The starting design was a 120-residue nanobody modelled against a cyclic diguanosine monophosphate-binding protein from Oceanospirillales.

Target sequence: MEDTRRFTRLPVTLNASLVFPDQTIDGEVHDLSLKGALMLCFSAAIPPDWRGHDGMLNLELNDGELALTMLVRIAHVEDHYTGLEFLEMGIDTISHLRRLVELNLGAEDVLQRELGMLWDNRN

Starting nanobody: QVQLQESGGGLVQAGGSLRLSCAASGSISSGSNMGWYRQAPGKQRELLASITNGGSTKYADSVKDRFTISRDNAKNTVYLQINSLKPEDTAVYYCNSVNYWGFRILDNYWGQGTQVTVSS

Structure prediction before any mutation:
Amino acid sequence: MEDTRRFTRLPVTLNASLVFPDQTIDGEVHDLSLKGALMLCFSAAIPPDWRGHDGMLNLELNDGELALTMLVRIAHVEDHYTGLEFLEMGIDTISHLRRLVELNLGAEDVLQRELGMLWDNRN
Amino acid sequence: QVQLQESGGGLVQAGGSLRLSCAASGSISSGSNMGWYRQAPGKQRELLASITNGGSTKYADSVKDRFTISRDNAKNTVYLQINSLKPEDTAVYYCNSVNYWGFRILDNYWGQGTQVTVSS
Repeated sequence: MEDTRRFTRLPVTLNASLVFPDQTIDGEVHDLSLKGALMLCFSAAIPPDWRGHDGMLNLELNDGELALTMLVRIAHVEDHYTGLEFLEMGIDTISHLRRLVELNLGAEDVLQRELGMLWDNRN
Repeated sequence: QVQLQESGGGLVQAGGSLRLSCAASGSISSGSNMGWYRQAPGKQRELLASITNGGSTKYADSVKDRFTISRDNAKNTVYLQINSLKPEDTAVYYCNSVNYWGFRILDNYWGQGTQVTVSS
């Protein structure tokens, strides 16, 4: 399991849904980085034995005007909190995450270092 | 160590109101998220409301027009105002405090619960 503590963490409050073949769980992402997220699952808790399973995460940005979608893996489950590792996302999703991090960091050189780490890990 | 103690439950007639309190002993980290849950007999524990350290709140659809969560960080206390109570609101109500880093929960504290019973 990759340690996301090396990436900048953004305290956020974003509506989100986590989609599996047979159900969708609505909730809120409270912590976000370029590599993952912490989600509070409101409508149901993720069963702990789903650790390692994959799902699709939909994040709402800009008051719902923009939805980002990415493939994620359930990394950690504790009660209604679920840690998610981002596995695959399109270039548009990466671009929006990059922009969100840039606006909250205020430091472009930190952002460029984190983007470099992200590309190294995925390639 | 943090211990959470709920209070303010009791017997109330339908249509009534209660204010639940959750007092923490010890230091709650400035990054803690707080929540209120309930569990009725034979039911799964249900998340009702959450409040972040910054004061952002979210509610389950079943209660969002009747319940209000708030916090007083100086007093290490979180509150749940529960209005327009119905018999189906009868449950044990639990307070929760969570710290996290990355994708991991570092600290996860639960109170012992306070009983709310709503008579018809």

Residues are numbered sequentially along each chain, not by an antibody scheme. The nanobody lay across the target's strands, with CDR2 against Glu28, His30 and Phe42, and CDR3 reaching over Asp31, Leu38 and Tyr81. Its framework met the target loop carrying Asp79 and His80. All structures and binding effects were computed rather than measured, and may be mistaken. Each candidate carried nanobody mutations and was compared with its parent, the best design up to that point.

## Candidate 1

Lys58Arg (CDR2) with Gly102Leu and Phe103Ile (CDR3) left predicted binding essentially unchanged. Arginine traded lysine's hydrogen bond to target Asn15 for one to the Gly27 backbone and a salt bridge with Glu28. Both new CDR3 residues made backbone hydrogen bonds to target Asp31, but nanobody Ser50 lost its packing on target Phe42. Gains and losses may have balanced, and the starting design remained the parent.

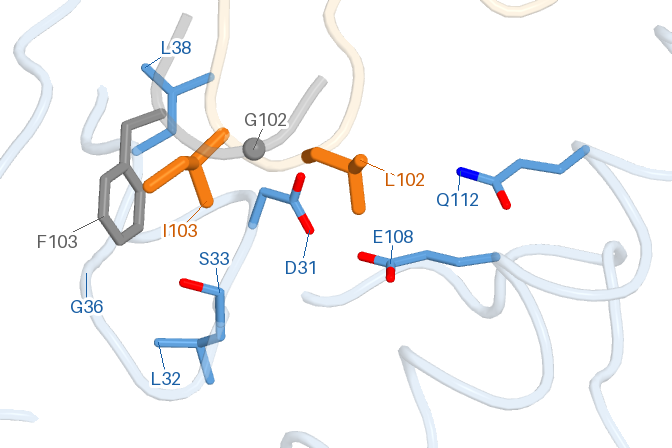
Phe103Ile and Gly102Leu near target Asp31, Leu32 and Leu38, with old side chains gray (overlaid on the new pose), new ones orange and target residues blue. Only one of the repeated predictions is pictured each time, with dashes for its possible hydrogen bonds; the text follows the consensus of the predictions, so the two can differ.

## Candidate 2

Tyr59Thr (CDR2) with Gly102Leu, Phe103Met and Asn108Trp (CDR3) was predicted to be severely damaging. No reliable complex emerged, and the candidate was discarded. Asn108 had hydrogen-bonded to target Glu78 and Asp79, a polar role that bulky tryptophan might fill poorly, although no mutation was isolated.

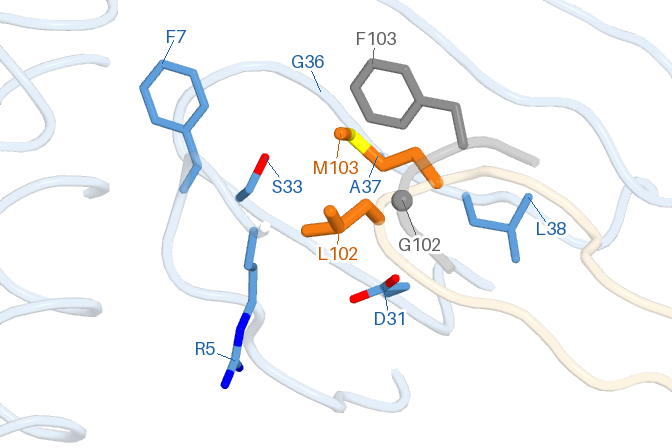
Phe103Met and Gly102Leu near target Asp31, Gly36 and Leu38.

## Candidate 3

With Thr52Val (CDR2), Tyr100Val and Phe103Gly (CDR3), predicted affinity was higher. Val52 kept the packing on target His30. Val100 still lay against target Asp31 and Leu38 but lacked tyrosine's hydrogen bond to the His30 backbone, while Gly103 gave up packing on target Thr4, Gly36 and Ala37. Lost contacts do not explain a gain, though a less bulky loop may have settled more easily. This became the parent.

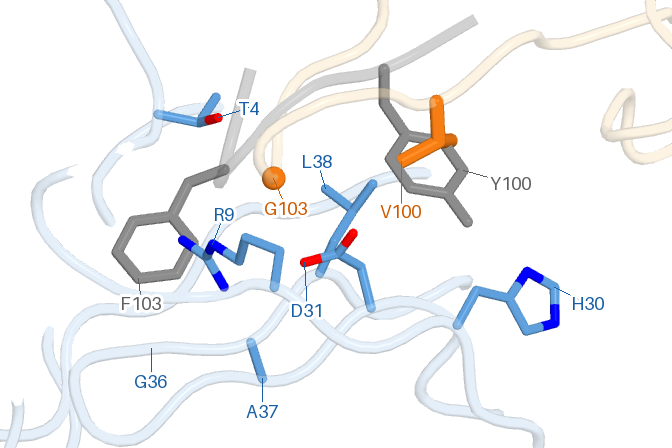
Phe103Gly and Tyr100Val near target His30, Asp31 and Leu38.

## Candidate 4

Gly31Asp (CDR1), Asn53Gly (CDR2), Ile105Val and Leu106Asp (CDR3) together improved predicted binding. Nanobody positions 31, 53 and 106 had no consistent target contact before or after, and Val105 packed on target Glu78 and Tyr81 as isoleucine had. Nanobody Arg104 newly rested against target His76, perhaps through a shift in CDR3. All four mutations were carried forward.

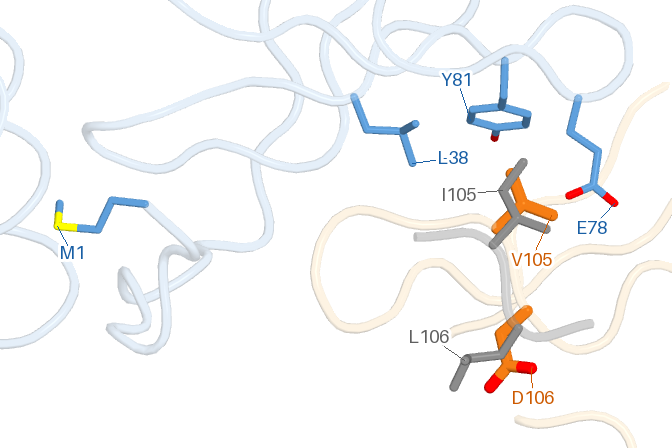
Ile105Val and Leu106Asp with target Leu38, Glu78 and Tyr81.

## Candidate 5

Val52Tyr and Ser56Val (CDR2), combined with Gly102Phe and Val105Ala (CDR3), greatly underperformed in silico and were dropped. The complex could not be modelled with confidence. Tyrosine may have crowded target His30, where valine had packed, and alanine offered less surface to target Glu78 and Tyr81.

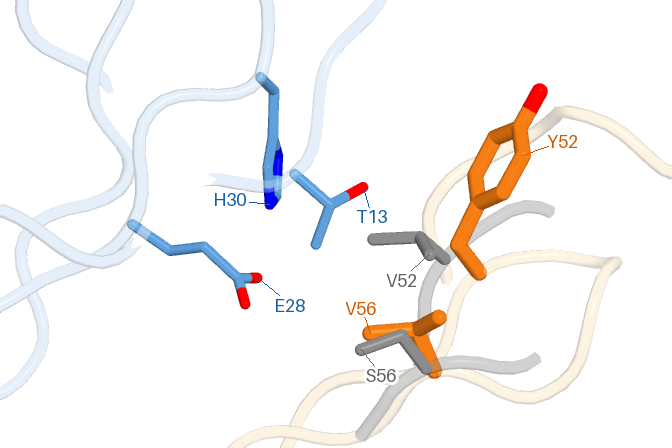
Val52Tyr and Ser56Val, overlaid on the earlier pose, near target Thr13, Glu28 and His30.

## Candidate 6

Tyr59Gln (CDR2) and Val98Leu (CDR3) were predicted to diminish binding sharply. The pair gave no dependable pose and was rejected. Val98 had packed on target Tyr81, where the longer leucine might not fit. Tyr59 only grazed target Phe42, but both candidates replacing it fared badly, so it may have supported the nanobody's own structure.

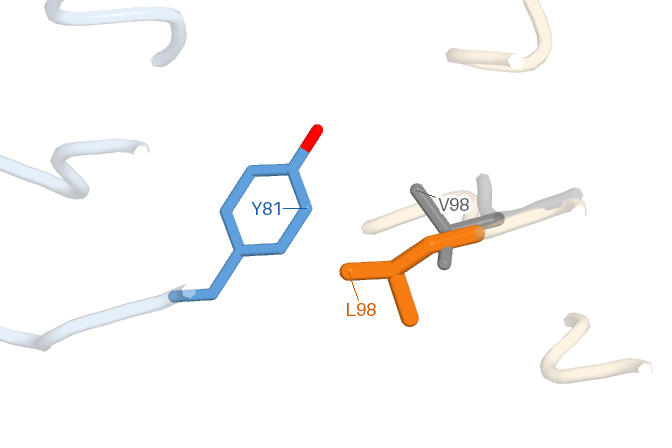
Val98Leu, overlaid on the earlier pose, beside target Tyr81.

## Candidate 7

Predicted affinity was far lower with Lys58Val (CDR2) and Gly102Glu (CDR3). No convincing binding mode was found, so the parent stood. Lys58 had stretched across target Gly27, Glu28 and Phe42 to hydrogen-bond with Asn15. Valine lacks the reach and polar tip that lysine and arginine share, and glutamate may have been repelled by nearby target Asp31.

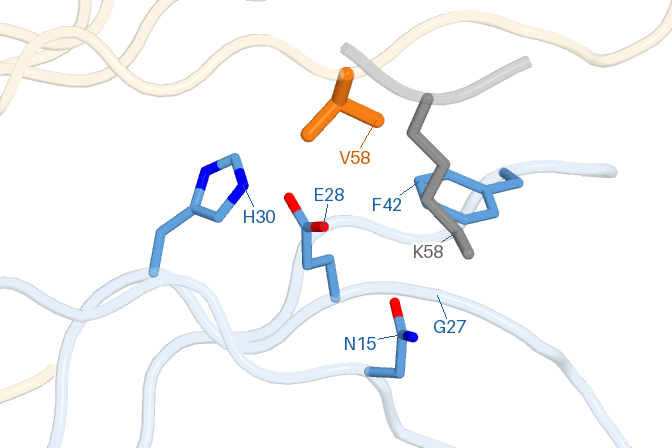
Lys58Val near target Asn15, Gly27, Glu28 and Phe42.

## Candidate 8

Gly53Asn and Ser56Asn (CDR2) with Val100Pro and Val105Pro (CDR3) greatly reduced predicted binding. The nanobody could not be placed reliably, and the set was discarded. The CDR2 residues had made little or no contact, whereas the valines had packed on target Asp31, Leu38, Glu78 and Tyr81. Proline restricts the backbone, so introducing two may have distorted CDR3.

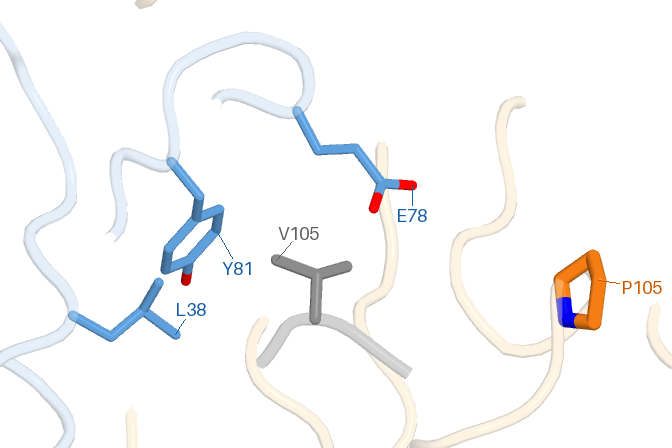
Val105Pro, overlaid on the earlier pose, near target Leu38, Glu78 and Tyr81.

## Candidate 9

Asn33Thr (CDR1) with Trp101Arg (CDR3) outperformed the parent in silico. Threonine packed on target His30, replacing asparagine's hydrogen bonds to His30 and Tyr81, while position 101 had no steady contact either way. In the framework, Arg45 gained a backbone hydrogen bond to target His80, Glu46 packed on target Ser43, and Leu47 bonded backbone to backbone with Ser43, although Ser50 in CDR2 loosened from target Phe42. The nanobody had apparently reseated, and this became the parent.

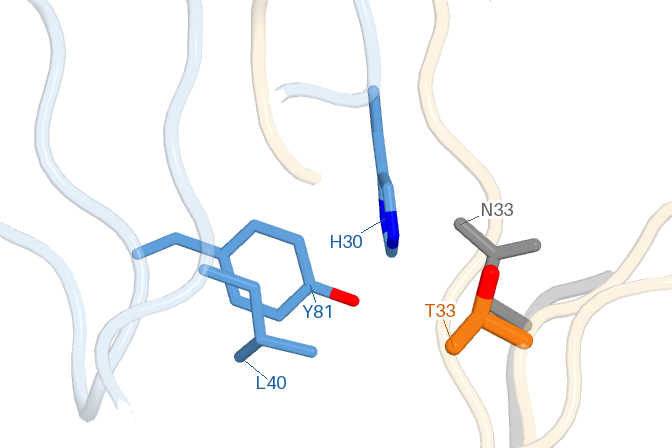
Asn33Thr near target His30, Leu40 and Tyr81.

## Candidate 10

Ser50Phe (CDR2), Gly102Gln and Arg104His (CDR3) were predicted to be highly damaging. Phenylalanine filled out serine's faint contacts with target Glu28, Leu40 and Phe42 and also reached His30. However, nanobody Thr33 and Val52 lost their packing on His30, and Lys58 lost a salt bridge to target Asp26, suggesting that the ring displaced its neighbours. His104 touched target His76 without arginine's hydrogen bond, and Gln102 remained peripheral. The parent was kept.

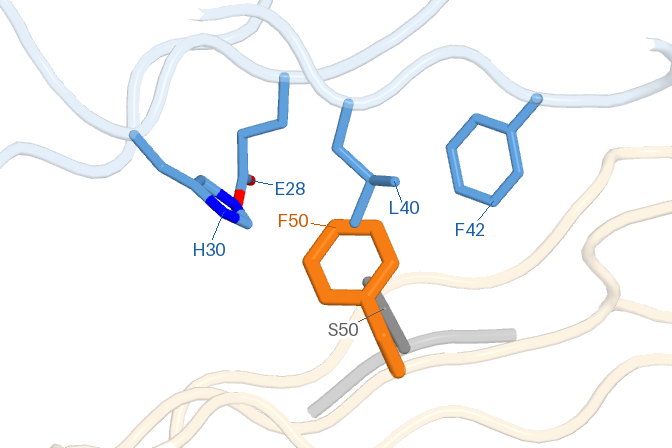
Ser50Phe among target Glu28, His30, Leu40 and Phe42.

## Candidate 11

Thr33Glu (CDR1) and Gly102Leu (CDR3) gave much lower predicted affinity. The pair yielded no trustworthy complex and was dropped. Because Leu102 had been tolerated in candidate 1, albeit in another background, glutamate was the likelier cause. It would bring a longer, charged side chain to where threonine had fitted against target His30.

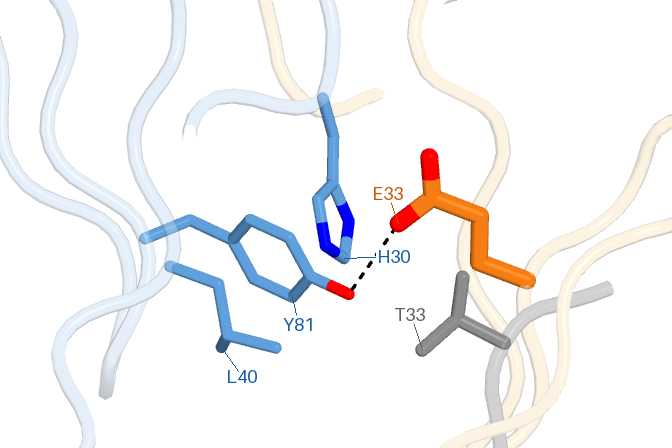
Thr33Glu near target His30, Leu40 and Tyr81.

## Candidate 12

Gly102Asn and Val105Pro, both in CDR3, were predicted to be tolerated, with no clear gain. Asn102 only brushed target Arg6 and Arg9. Pro105 kept valine's packing on target Glu78 and Tyr81 and added Leu38, while nanobody Arg104 gained a salt bridge to Glu78. Pro105 alone therefore seemed unlikely to explain candidate 8. The parent was retained.

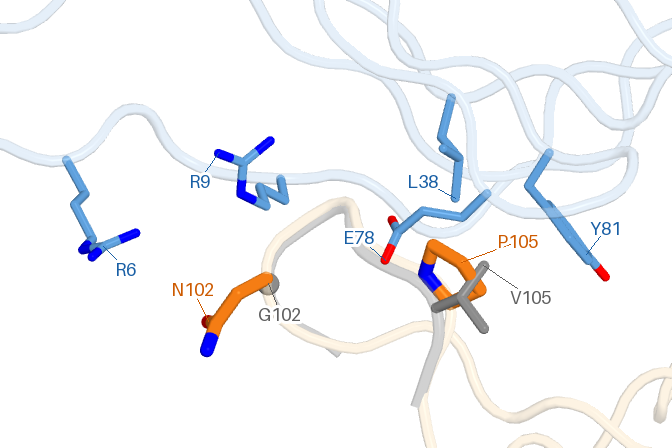
Val105Pro and Gly102Asn near target Arg9, Leu38, Glu78 and Tyr81.

## Candidate 13

The CDR3 mutations Val100Ala, Gly103Ser and Val105Ile reduced predicted binding substantially. Alanine scarcely reached target Asp31 and Leu38, Ser103 made only glancing contacts, and Ile105 packed much as valine had. The framework contacts gained in candidate 9 disappeared, so weaker support at position 100 may have let the nanobody shift. These mutations were not kept.

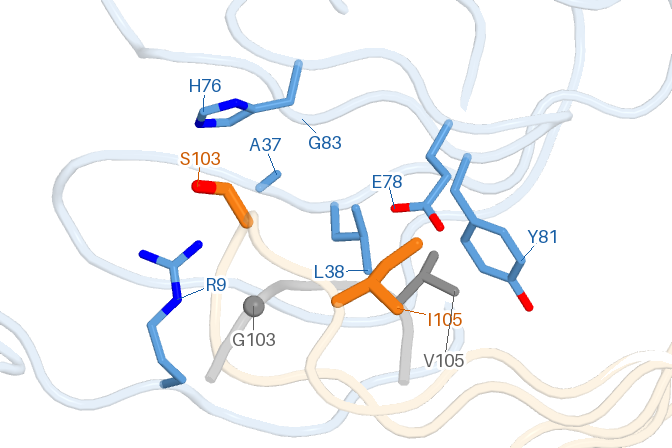
Gly103Ser and Val105Ile near target Leu38, His76, Glu78 and Tyr81.

## Candidate 14

Predicted binding was about unchanged by Val52Thr and Ser56Asn (CDR2) with Val100Ile (CDR3). Threonine loosened valine's contact with target Thr13 and His30, but Asn56 now packed on Thr13, and Ile100 added His30 to valine's contacts with target Asp31 and Leu38. These shifts plausibly cancelled, leaving the parent in place.

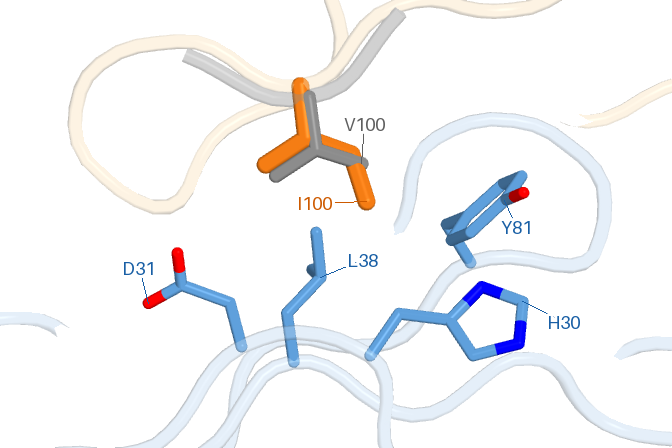
Val100Ile beside target His30, Asp31 and Leu38.

## Candidate 15

Val52Ile (CDR2) with Val100Ile, Gly103Phe and Arg104Met (CDR3) underperformed in silico by a wide margin. The isoleucines preserved the valines' contacts, and Phe103 added packing on target Arg9, Ser33, Gly36 and Ala37. Methionine, however, could not keep arginine's hydrogen bond to target His76. Nanobody Thr33, Arg45 and Glu46 also lost their contacts with target His30, His80 and Ser43, respectively, suggesting that the altered CDR3 disturbed the wider fit. The parent stood.

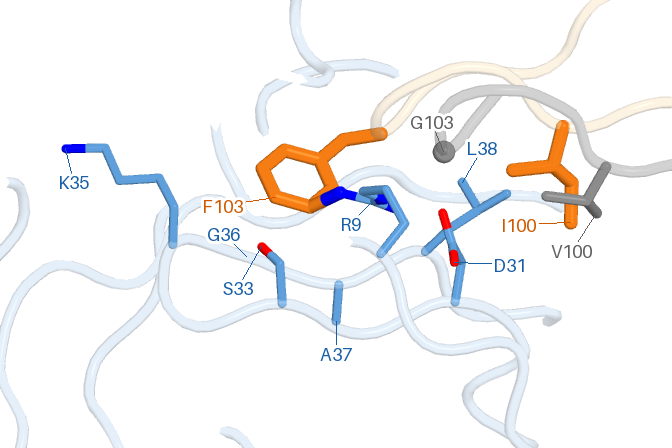
Gly103Phe and Val100Ile near target Arg9, Asp31, Gly36 and Leu38.

## Final design and target preferences

Candidate 9 was the best overall, with a confidently modelled interface and much higher predicted affinity than the starting design. It carried Gly31Asp, Asn33Thr, Thr52Val, Asn53Gly, Tyr100Val, Trp101Arg, Phe103Gly, Ile105Val and Leu106Asp.

Final nanobody: QVQLQESGGGLVQAGGSLRLSCAASGSISSDSTMGWYRQAPGKQRELLASIVGGGSTKYADSVKDRFTISRDNAKNTVYLQINSLKPEDTAVYYCNSVNVRGGRVDDNYWGQGTQVTVSS

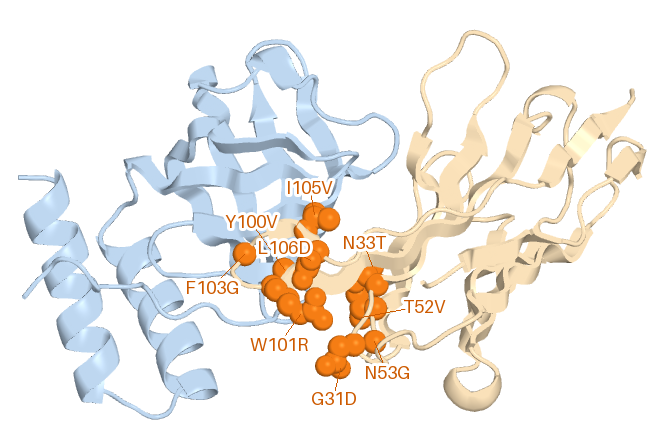
The final complex, with the target pale blue, the nanobody pale orange and side chains differing from the start as orange spheres.

Because mutations came in groups, individual preferences remained inferences. The predictions favored compact side chains over the target's strands: Thr33 and Val52 against target His30, valine or isoleucine at 100 against Asp31 and Leu38, and Val98 and Val105 against Tyr81, with proline also tolerated at 105. Glycine appeared to suit position 103.

Around this patch, they favored a long, basic residue at 58 near target Asp26 and Glu28, and hydrogen bonding from Arg104 to target His76 and from Asn108 and Trp110 to target Asp79. Framework Tyr37 and residues 45–47, which were never mutated, held the target's Leu40, Phe42, Ser43 and His80.

The predictions argued against combinations that placed aromatic rings at 50 or 52, glutamate at 33, leucine at 98, or alanine or proline at 100, and against those replacing Tyr59 or Arg104. Overall, they favored compact residues that kept the framework seated over extra bulk that added only local contacts.